# Shaping an antibody Fv against EthD

The surface this antibody covers consists of one side of a helix and the loops nearby. It belongs to the target, the ethyl tert-butyl ether degradation protein EthD from Sphingomonadaceae.

Target sequence: MPKYKLIALTTPQAGRDAEYHDWYNNNHLPELVNKFGMHGAQRYELVARLIGNDSNPYLAIYDIETDDPMALLGAIGKATAAGELTQSDAQDFGTCYTALFTEMGDRVVPAE

Starting Fv, with heavy (VH) and light (VL) domains: VH: QVQLQQSGPRLVRPSQTLSLTCAISGDSISSDYYSWSWIRQSPSRGLEWLGRTFDGSGGWDDYAVSVKSRITVNPDTSRNQFTLQLNSVTPEDTALYYCARITFPLPNTPEMLDYWGQGTLVTVSS VL: QSALTQPASVSGSPGQSITISCTGTSSDPSVGGNFSWYQQHPDKAPKVLLYEVSKRPSGVSSRFSGSKSGNTASLTISGLQAEDQADYHCSSSNFFTAGVFGGGTKLTVL

Here is the predicted structure of the unmutated complex.
């Protein structure tokens, strides 16, 4: 019932863009969605940096509904440690940002 | 007040199993906010994280690649303690062993190793 | 070899400021977390000095400060005192890993 967004801002290792995108699109995104019962995921590319100093050019947003978000994160950690998720070293882990957010308040829609 | 008290042998022979215990007071091993870890220290390798156990719902263990074929970290909820078992030890496993608590990254929860046991120097020698 | 690299030793005189660096390998997922620093005196367990790069727990002197630029965290000790002579360990951890430690830095106060 409670809804969450898992947000990942990421950067490929220099010169390994194609390898990073292939892994992300064909392994990472589908593995997370399918193995952990997420409601979907979408990747986005940076169009413009408006305010701030973050330089990650790629965003992924995972749609999650769960009564136990910590158990879900733990299951992801378990699978990672057990080698059950396809890993890649084509990502720059020094600059990435990954976090889980929940809804606050009602969704705002255009005024009628 | 959280305290971690270690116990176990100080001398282990090669090829035997090293077994250490960490007793927890002032907190529960089954906490959803903490994991419990073993760390060792030697002059040649410094501090090395070995493994941790999260004894919340579902249970979850994570081990360093360097030892994962030989190590088990076991929670014991009835005694509020956790153990390290390291099989097939060699003299290179001679080290000062610590247990410690690590916090999960939750809102308003600092991410750190905030409580450490007193340390147990284990010598692996014939 | 650790995913976090520290200098083996550093020295300074009382009253000086010194900085200890800790550099992570960007392809290792263990370094994608928050950096922490631990002080260890001889025959003692490590004690946390800084967490989340620059935050001090209660009871830690403001002479200890931290920063991060890219994959390099820095611990700065200002107004160096004799009791600061110790080993200093950096660590990086996140929800998915318990963490990794640097090789440690021995600080000598001359």
């Amino acid at each position: 019932m409670p809804k969450y967004k898992l947000i990942a801002l990421t950067t490929p290792q220099a010169g390994r863009d194609a390898e990073y995108h292939d892994w992300y699109n064909n392994n990472h995104l589908p593995e997370l969605v399918n193995k952990f019962g997420m409601h979907g995921a979408q990747r986005y590319e940076l169009v413009a940096r408006l305010i701030g100093n973050d330089s990650n050019p790629y965003l992924a947003i995972y749609d999650i509904e769960t009564d136990d978000p910590m158990a879900l994160l733990g299951a992801i950690g378990k699978a990672t440690a057990a080698g059950e998720l396809t890993q890649s070293d084509a990502q720059d882990f020094g600059t990435c940002y990954t976090a889980l957010f929940t809804e606050m308040g009602d969704r705002v829609v255009p005024a009628e | 007040q959280v305290q971690l008290q270690q116990s176990g042998p100080r001398l282990v022979r090669p090829s035997q199993t090293l077994s250490l215990t960490c007793a927890i007071s002032g907190d529960s091993i089954s906490s959803d906010y903490y994991s419990w870890s073993w760390i060792r220290q030697s002059p040649s390798r410094g501090l090395e994280w070995l493994g941790r156990t999260f004894d919340g719902s579902g249970g979850w263990d994570d081990y360093a690649v360097s030892v994962k074929s030989r190590i088990t970290v076991n929670p014991d909820t009835s005694r509020n303690q956790f153990t390290l078992q390291l099989n097939s030890v060699t003299p290179e496993d001679t080290a000062l062993y610590y247990c410690a608590r690590i916090t999960f990254p939750l809102p308003n929860t600092p991410e750190m190793l905030d409580y450490w046991g007193q340390g147990t120097l284990v010598t692996v020698s014939s | 070899q650790s995913a976090l690299t520290q200098p083996a030793s550093v020295s300074g005189s009382p009253g000086q400021s010194i900085t200890i660096s800790c550099t992570g390998t960007s392809s290792d997922p263990s370094v994608g977390g928050n950096f922490s620093w631990y002080q260890q005196h001889p025959d003692k367990a490590p004690k946390v000095l800084l967490y989340e790069v620059s935050k001090r727990p209660s009871g830690v002197s403001s002479r200890f400060s931290g920063s991060k630029s890219g994959n390099t965290a820095s611990l700065t000790i200002s107004g160096l005192q004799a009791e600061d002579q110790a080993d200093y360990h950096c660590s990086s951890s996140n929800f998915f890993t318990a963490g990794v430690f640097g090789g440690g830095t021995k600080l000598t106060v001359l």

Numbering runs sequentially along each chain and follows no antibody scheme. Every structure and binding outcome here is a computational prediction, and none comes from an assay.

At the start, VH G59 and W60 in CDR-H2, VH L106 in CDR-H3, and VL F95 and F96 in CDR-L3 meet the target helix between M70 and K78. VL S26 and P29 in CDR-L1 reach the target loops at Q13 and F93. Each design is made from the best design so far and compared with it.

## Design 1: VH G59P/W60Y/T109P/M112A

Does VH G59P/W60Y/T109P/M112A make the Fv bind better? No, predicted binding stays about the same, and the starting design is kept.

VH Y60 covers target G77 and K78 as the tryptophan did. VH P59 gives up a backbone hydrogen bond to target K78 and only grazes the helix, while VL F96 gains contact with target L73. These shifts may offset each other. VH positions 109 and 112 make no steady contact before or after.

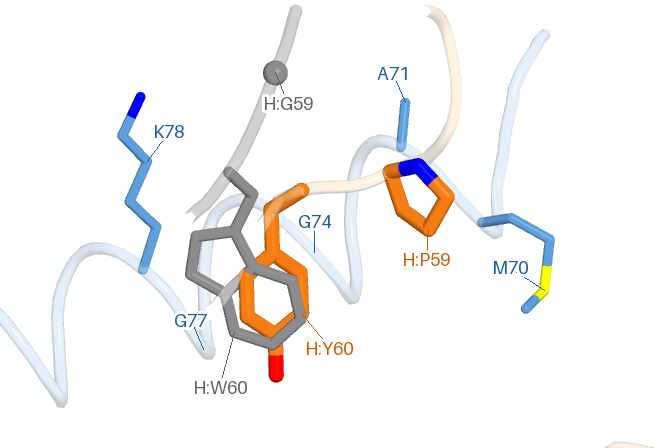
VH W60Y and G59P beside target M70, G74, G77 and K78, with old side chains in gray, new ones in orange and target residues in blue. These views use one predicted model apiece and draw its polar contacts as dashes; some don't hold up in repeat predictions, and the text doesn't count them.

## Design 2: VL S26Y/F95W

Would VL S26Y/F95W be a stronger or a weaker candidate? Far weaker, by prediction, so it is dropped.

VL S26 hydrogen-bonds to target Q13 and the F93 backbone, and VL F95 rests on target M70, L73 and G74. Larger rings could crowd either site, but the variant cannot be placed reliably on the target, so its contacts are unknown.

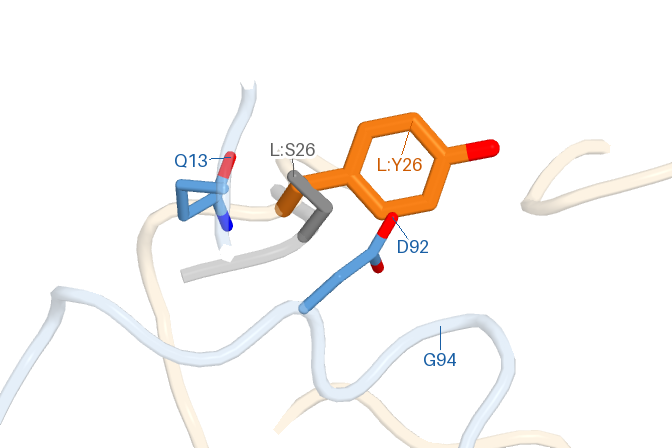
VL S26Y laid onto the earlier design's pose, near target Q13, D92 and G94.

## Design 3: VL S27L/P29V/F96L

Does VL S27L/P29V/F96L push affinity up or down? Predicted affinity goes sharply down, and the starting design stays.

VL S27 only brushes the target loops, whereas VL P29 lies against target F93 and VL F96 against target I76 and G77. The variant has no dependable binding geometry. Losing proline's rigidity or phenylalanine's flat face may matter, even though the replacements are hydrophobic.

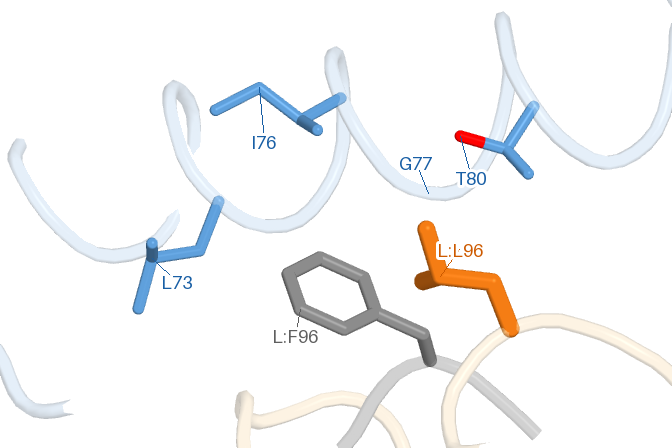
VL F96L with target L73, I76, G77 and T80.

## Design 4: VH G59A and VL D28I/V31Y/F96Y

How would VH G59A with VL D28I/V31Y/F96Y change engagement with the target? It greatly weakens modelled engagement, and nothing is kept.

Beforehand, VH G59 bonds to target K78, VL D28 and V31 skim target F93, and VL F96 covers target I76 and G77. Extra bulk in CDR-L1 or a hydroxyl on the nonpolar helix face could be costly, but the new complex is too uncertain to tell.

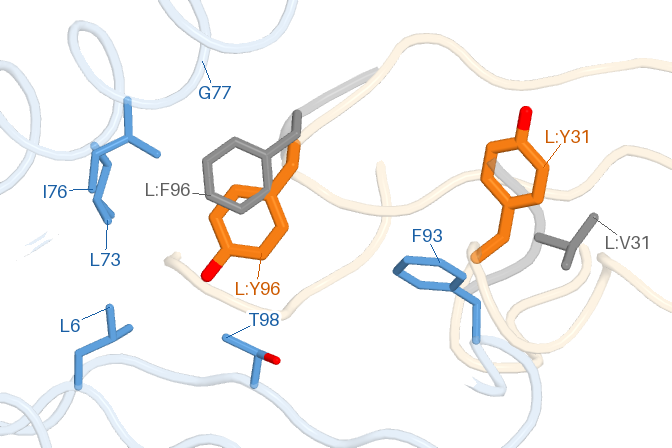
VL F96Y and V31Y laid onto the earlier design's pose, near target L73, I76, G77 and F93.

## Design 5: VH G58Q/L106Y and VL S26E

Does VH G58Q/L106Y with VL S26E bring stronger binding than the best design so far? No, computed binding weakens greatly, and the design is set aside.

VH Q58 gains contact with target A71 and G74, and VH Y106 stays on target M70. VL E26 keeps the backbone hydrogen bonds but loses serine's other bond to target Q13 and puts a negative charge near target D92. That lost bond and the repulsion plausibly outweigh the added packing.

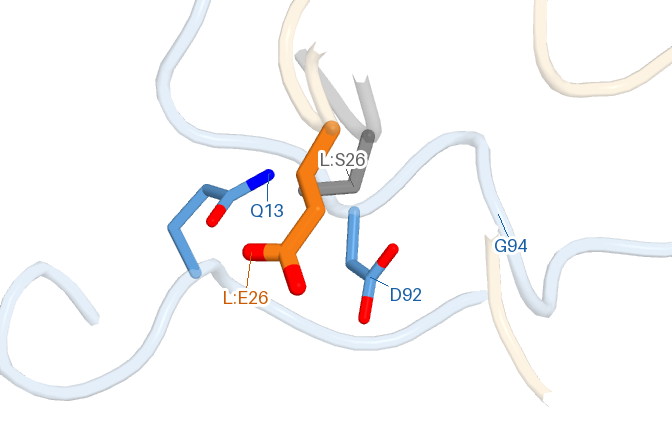
VL S26E with target Q13, D92 and G94.

## Design 6: VH W60L and VL F95Y

What is VH W60L with VL F95Y likely to do to binding? It is predicted to diminish it severely, so neither substitution is kept.

Both original rings lie on the target helix, VH W60 over G77 and K78 and VL F95 over M70, L73 and G74. Leucine may cover the flat glycine surface poorly. With no trustworthy model of the variant's contacts, neither substitution can be singled out.

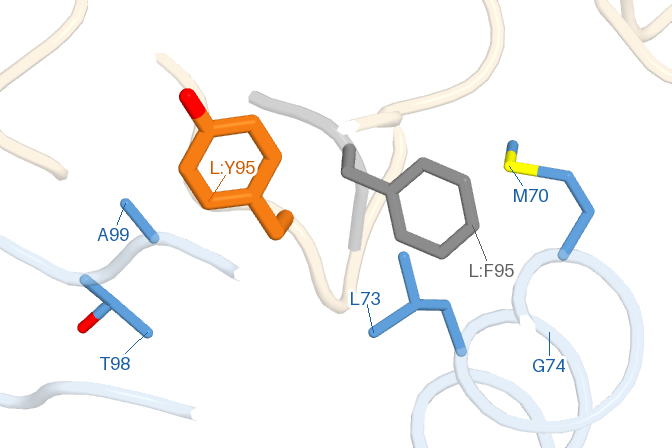
VL F95Y with target M70, L73, G74, T98 and A99.

## Design 7: VH G59A and VL F95Y

Does VH G59A with VL F95Y make the Fv bind better? No, it is predicted to bind far worse, and the starting design remains.

The pair adds just a methyl group where VH G59 bonds to target K78 and a hydroxyl where VL F95 meets target M70, L73 and G74. Yet no reliable placement emerges, and the contacts do not explain so large a loss.

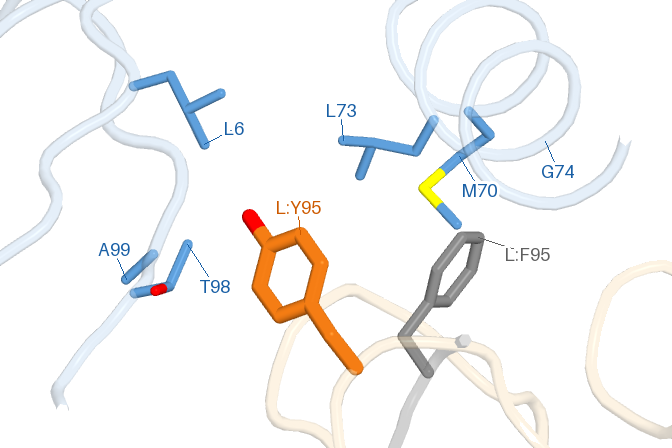
VL F95Y laid onto the earlier design's pose, near target M70, L73 and G74.

## Design 8: VH G58Q/W60N and VL S27D/P29Y

Would VH G58Q/W60N with VL S27D/P29Y be a stronger or a weaker candidate? Much weaker, the prediction says, and it is discarded.

VH G58 and VL S27 have little contact to lose. VH W60, however, covers target G77 and K78, and VL P29 meets target F93. Disturbing both patches at once is a plausible cause, although the variant's position on the target is unresolved.

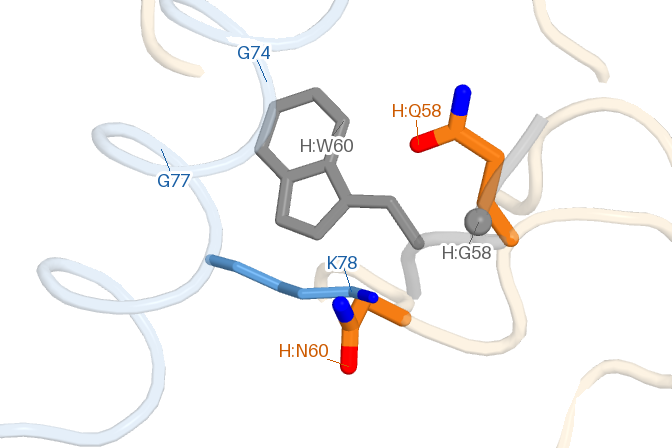
VH W60N and G58Q laid onto the earlier design's pose, near target G74, G77 and K78.

## Design 9: VH G59S and VL S26I/S27R/F95I

Which way does VH G59S with VL S26I/S27R/F95I push affinity? Computed affinity falls steeply, so the starting design stands.

Isoleucine can supply neither the hydroxyl of VL S26 beside target Q13 nor the ring of VL F95 on the helix. VH G59, bonded to target K78, and the lightly engaged VL S27 change too. No convincing complex is found, leaving the cause open.

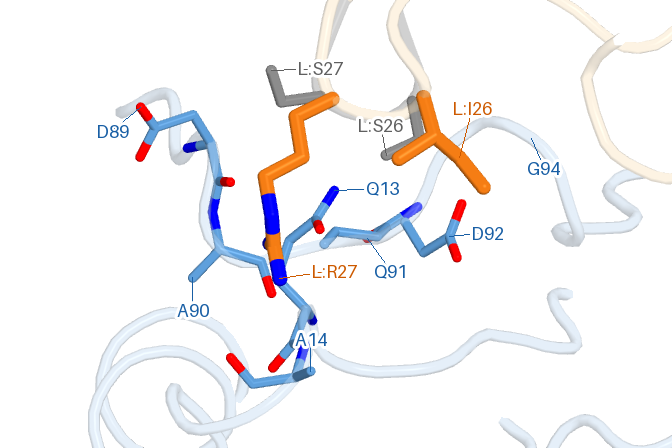
VL S26I and S27R laid onto the earlier design's pose, near target Q13, D89, Q91 and D92.

## Design 10: VL S27W/F35Y

How would VL S27W/F35Y change engagement with the target? It strengthens predicted engagement, and this becomes the best design so far.

Where VL S27 only brushes target Q13, D89, Q91 and F93, the broad tryptophan ring settles against D89. VL position 35 makes no steady contact with either side chain. The new packing may help, but so might an indirect effect of VL Y35.

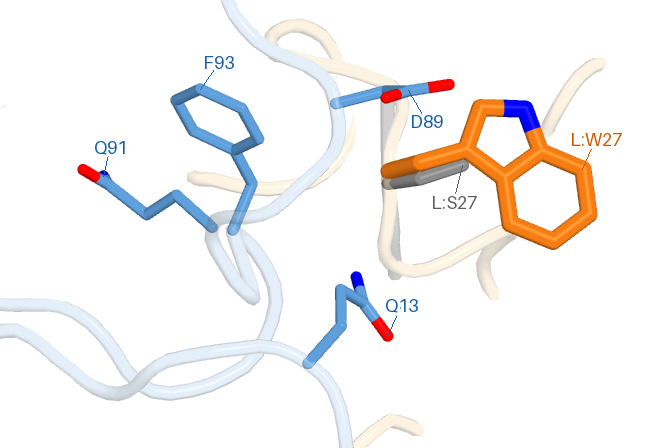
VL S27W with target Q13, D89, Q91 and F93.

## Design 11: VH P107R/L113G and VL W27S/F95Y

Does VH P107R/L113G with VL W27S/F95Y bring stronger binding than the best design so far? Yes, stronger binding is predicted, and all four substitutions carry forward.

VL Y95 stays on target L73 and G74, loses M70 and adds a hydrogen bond to the G74 backbone, which glycine leaves accessible. VL position 27 returns to serine and its light contacts. VH R107 newly grazes target T102, while VH position 113 still has no steady contact.

The new bond is an attractive explanation, but VL F95Y also appears in designs 6 and 7. Its value may depend on the surrounding sequence, or its companions may supply the gain.

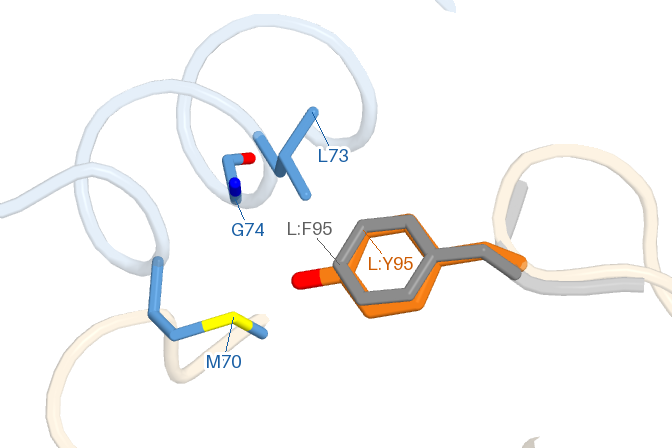
VL F95Y with target M70, L73 and G74.

## Design 12: VH D32R and VL S26E/D28F

What is VH D32R with VL S26E/D28F likely to do to binding? A large loss is expected, so design 11 stays.

VH R32 keeps contact with target M70 and adds a salt bridge to target D68. However, VL E26 loses serine's hydrogen bonds to target Q13 and F93, VL F28 makes no steady contact, and VL V31 stops resting on target F93. The salt bridge apparently cannot compensate for a loosened CDR-L1.

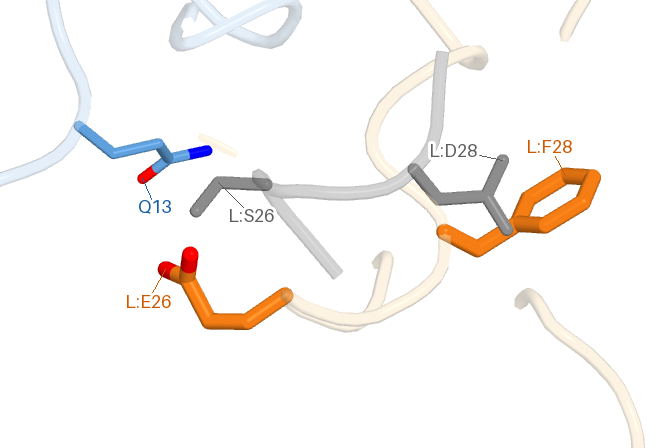
VL S26E and D28F near target Q13, with the old binder laid onto the new pose.

## Design 13: VH D55S/T103S/T109P

Does VH D55S/T103S/T109P make the Fv bind better? No, modelled binding is about the same, and design 11 is retained.

None of these positions touches the target steadily before or after substitution, which is consistent with the outcome.

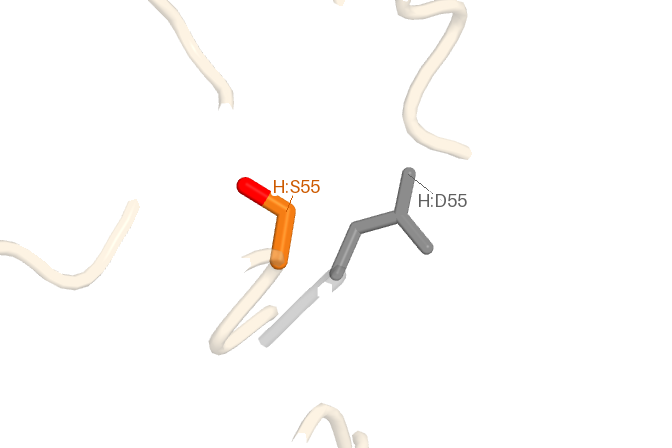
VH D55S, with no target residue close enough to be drawn.

## Design 14: VH S57N/G58Y and VL P29I/F96M

Would VH S57N/G58Y with VL P29I/F96M be a stronger or a weaker candidate? Weaker, according to the prediction, so it is not adopted.

VH Y58 turns a glancing contact with target M70 into packing, while VH N57 loses serine's light touch there. VL I29 still meets target F93. VL M96 holds target I76 and G77 but gives up L73, suggesting that flexible methionine covers this patch less well than a ring.

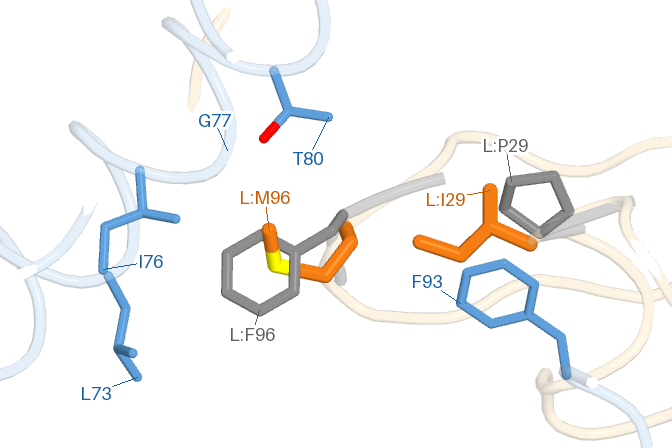
VL F96M and P29I with target L73, I76, G77 and F93.

## Design 15: VH D32V/S57Y/W60D

Does VH D32V/S57Y/W60D move affinity up or down? Far down, as computed, and design 11 remains in place.

VH W60 spans target G74, G77, K78 and A81, whereas aspartate reaches only K78. VH V32 also loses contact with target M70. VH Y57 packs against target G74, where serine only skimmed nearby residues, but this seems too little to replace the lost coverage.

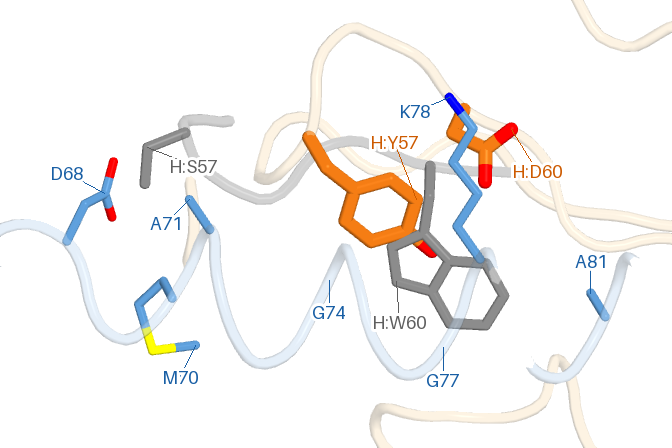
VH W60D and S57Y with target M70, G74, G77, K78 and A81.

## Design 16: VH D55S/G59P/T103S

How would VH D55S/G59P/T103S change engagement with the target? It strengthens modelled engagement and becomes the best design so far.

None of the three positions has a steady contact before or after, but nearby VH S57 now rests on target M70. Design 13 shares both serine substitutions and has VH T109P in place of G59P. VH P59 may therefore help shape CDR-H2, although it is not tested alone.

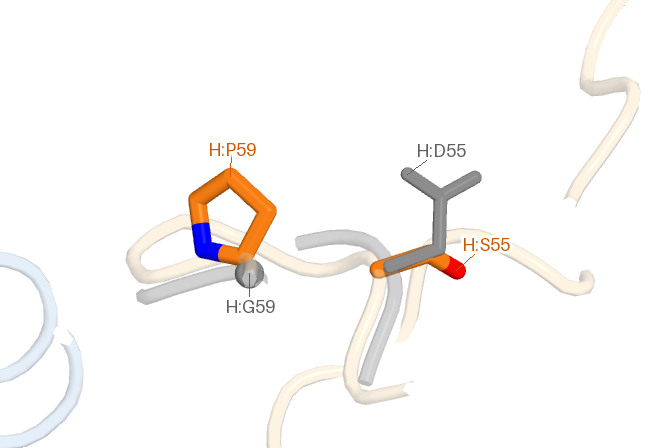
VH G59P and D55S, with no target residue close enough to be drawn.

## Design 17: VH S57G/W60Y and VL P29G

Does VH S57G/W60Y with VL P29G bring stronger binding than the best design so far? No, predicted binding is far weaker, and design 16 is kept.

Without side chains, VH G57 and VL G29 only graze their former partners, target M70 and F93. VH Y60 keeps target G74 and K78 but loses G77 and A81. VL Y95 and F96 gain contact with target M70 and L73 respectively, yet the former loses its bond to target G74. Several losses probably add up.

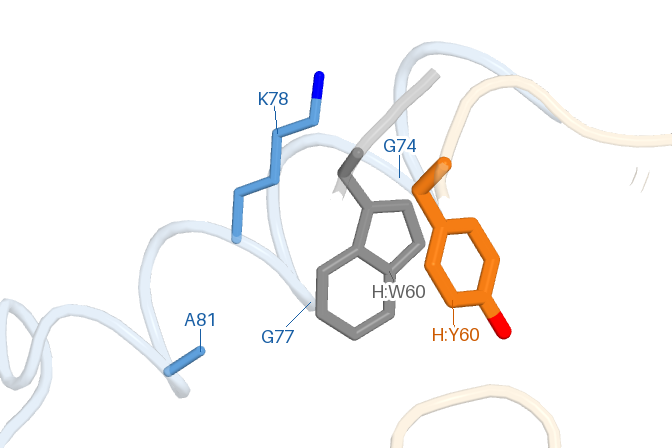
VH W60Y with target G74, G77, K78 and A81.

## The resulting design

Design 16 is the best overall, with a confidently modelled interface and far better predicted binding than the start. It carries VH D55S/G59P/T103S/P107R/L113G and VL F35Y/F95Y.

Final sequence: VH: QVQLQQSGPRLVRPSQTLSLTCAISGDSISSDYYSWSWIRQSPSRGLEWLGRTFSGSGPWDDYAVSVKSRITVNPDTSRNQFTLQLNSVTPEDTALYYCARISFPLRNTPEMGDYWGQGTLVTVSS VL: QSALTQPASVSGSPGQSITISCTGTSSDPSVGGNYSWYQQHPDKAPKVLLYEVSKRPSGVSSRFSGSKSGNTASLTISGLQAEDQADYHCSSSNYFTAGVFGGGTKLTVL

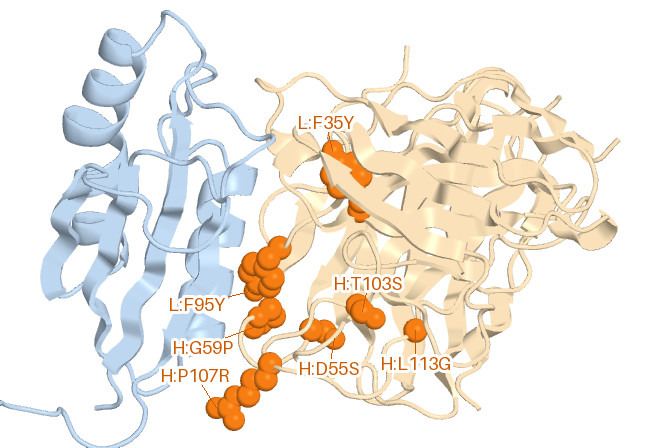
The whole final complex, with the target in pale blue, the binder in pale orange and side chains that differ from the start as orange spheres.

## What EthD wants from a binder

On the helix, the predictions favor aromatic side chains, whose flat faces suit the surface left open by glycines. VH W60 spans target G74, G77, K78 and A81, and VL F96 covers target I76 and G77. VL Y95, in this sequence context, meets target L73 and bonds to the G74 backbone. VH D32, S57 and L106 surround target M70.

At the loops, they favor a small hydrogen-bonding residue, VL S26, beside target Q13, and compact nonpolar residues, VL P29 and V31, against target F93. VL S26 and G32 bond to the target F93 backbone, and VL S27 rests on target D89. Framework lysines VH K68 and VL K68 bond to the backbones of target A81 and G94 respectively.

The predictions disfavor designs with acidic or bulky replacements for VL S26, nonaromatic replacements for VH W60, or any of the tested replacements for VL P29 and F96. Because the substitutions come in groups, these preferences are inferences. The favored approach is to preserve those contacts and explore supporting loop positions, including ones that do not touch the target.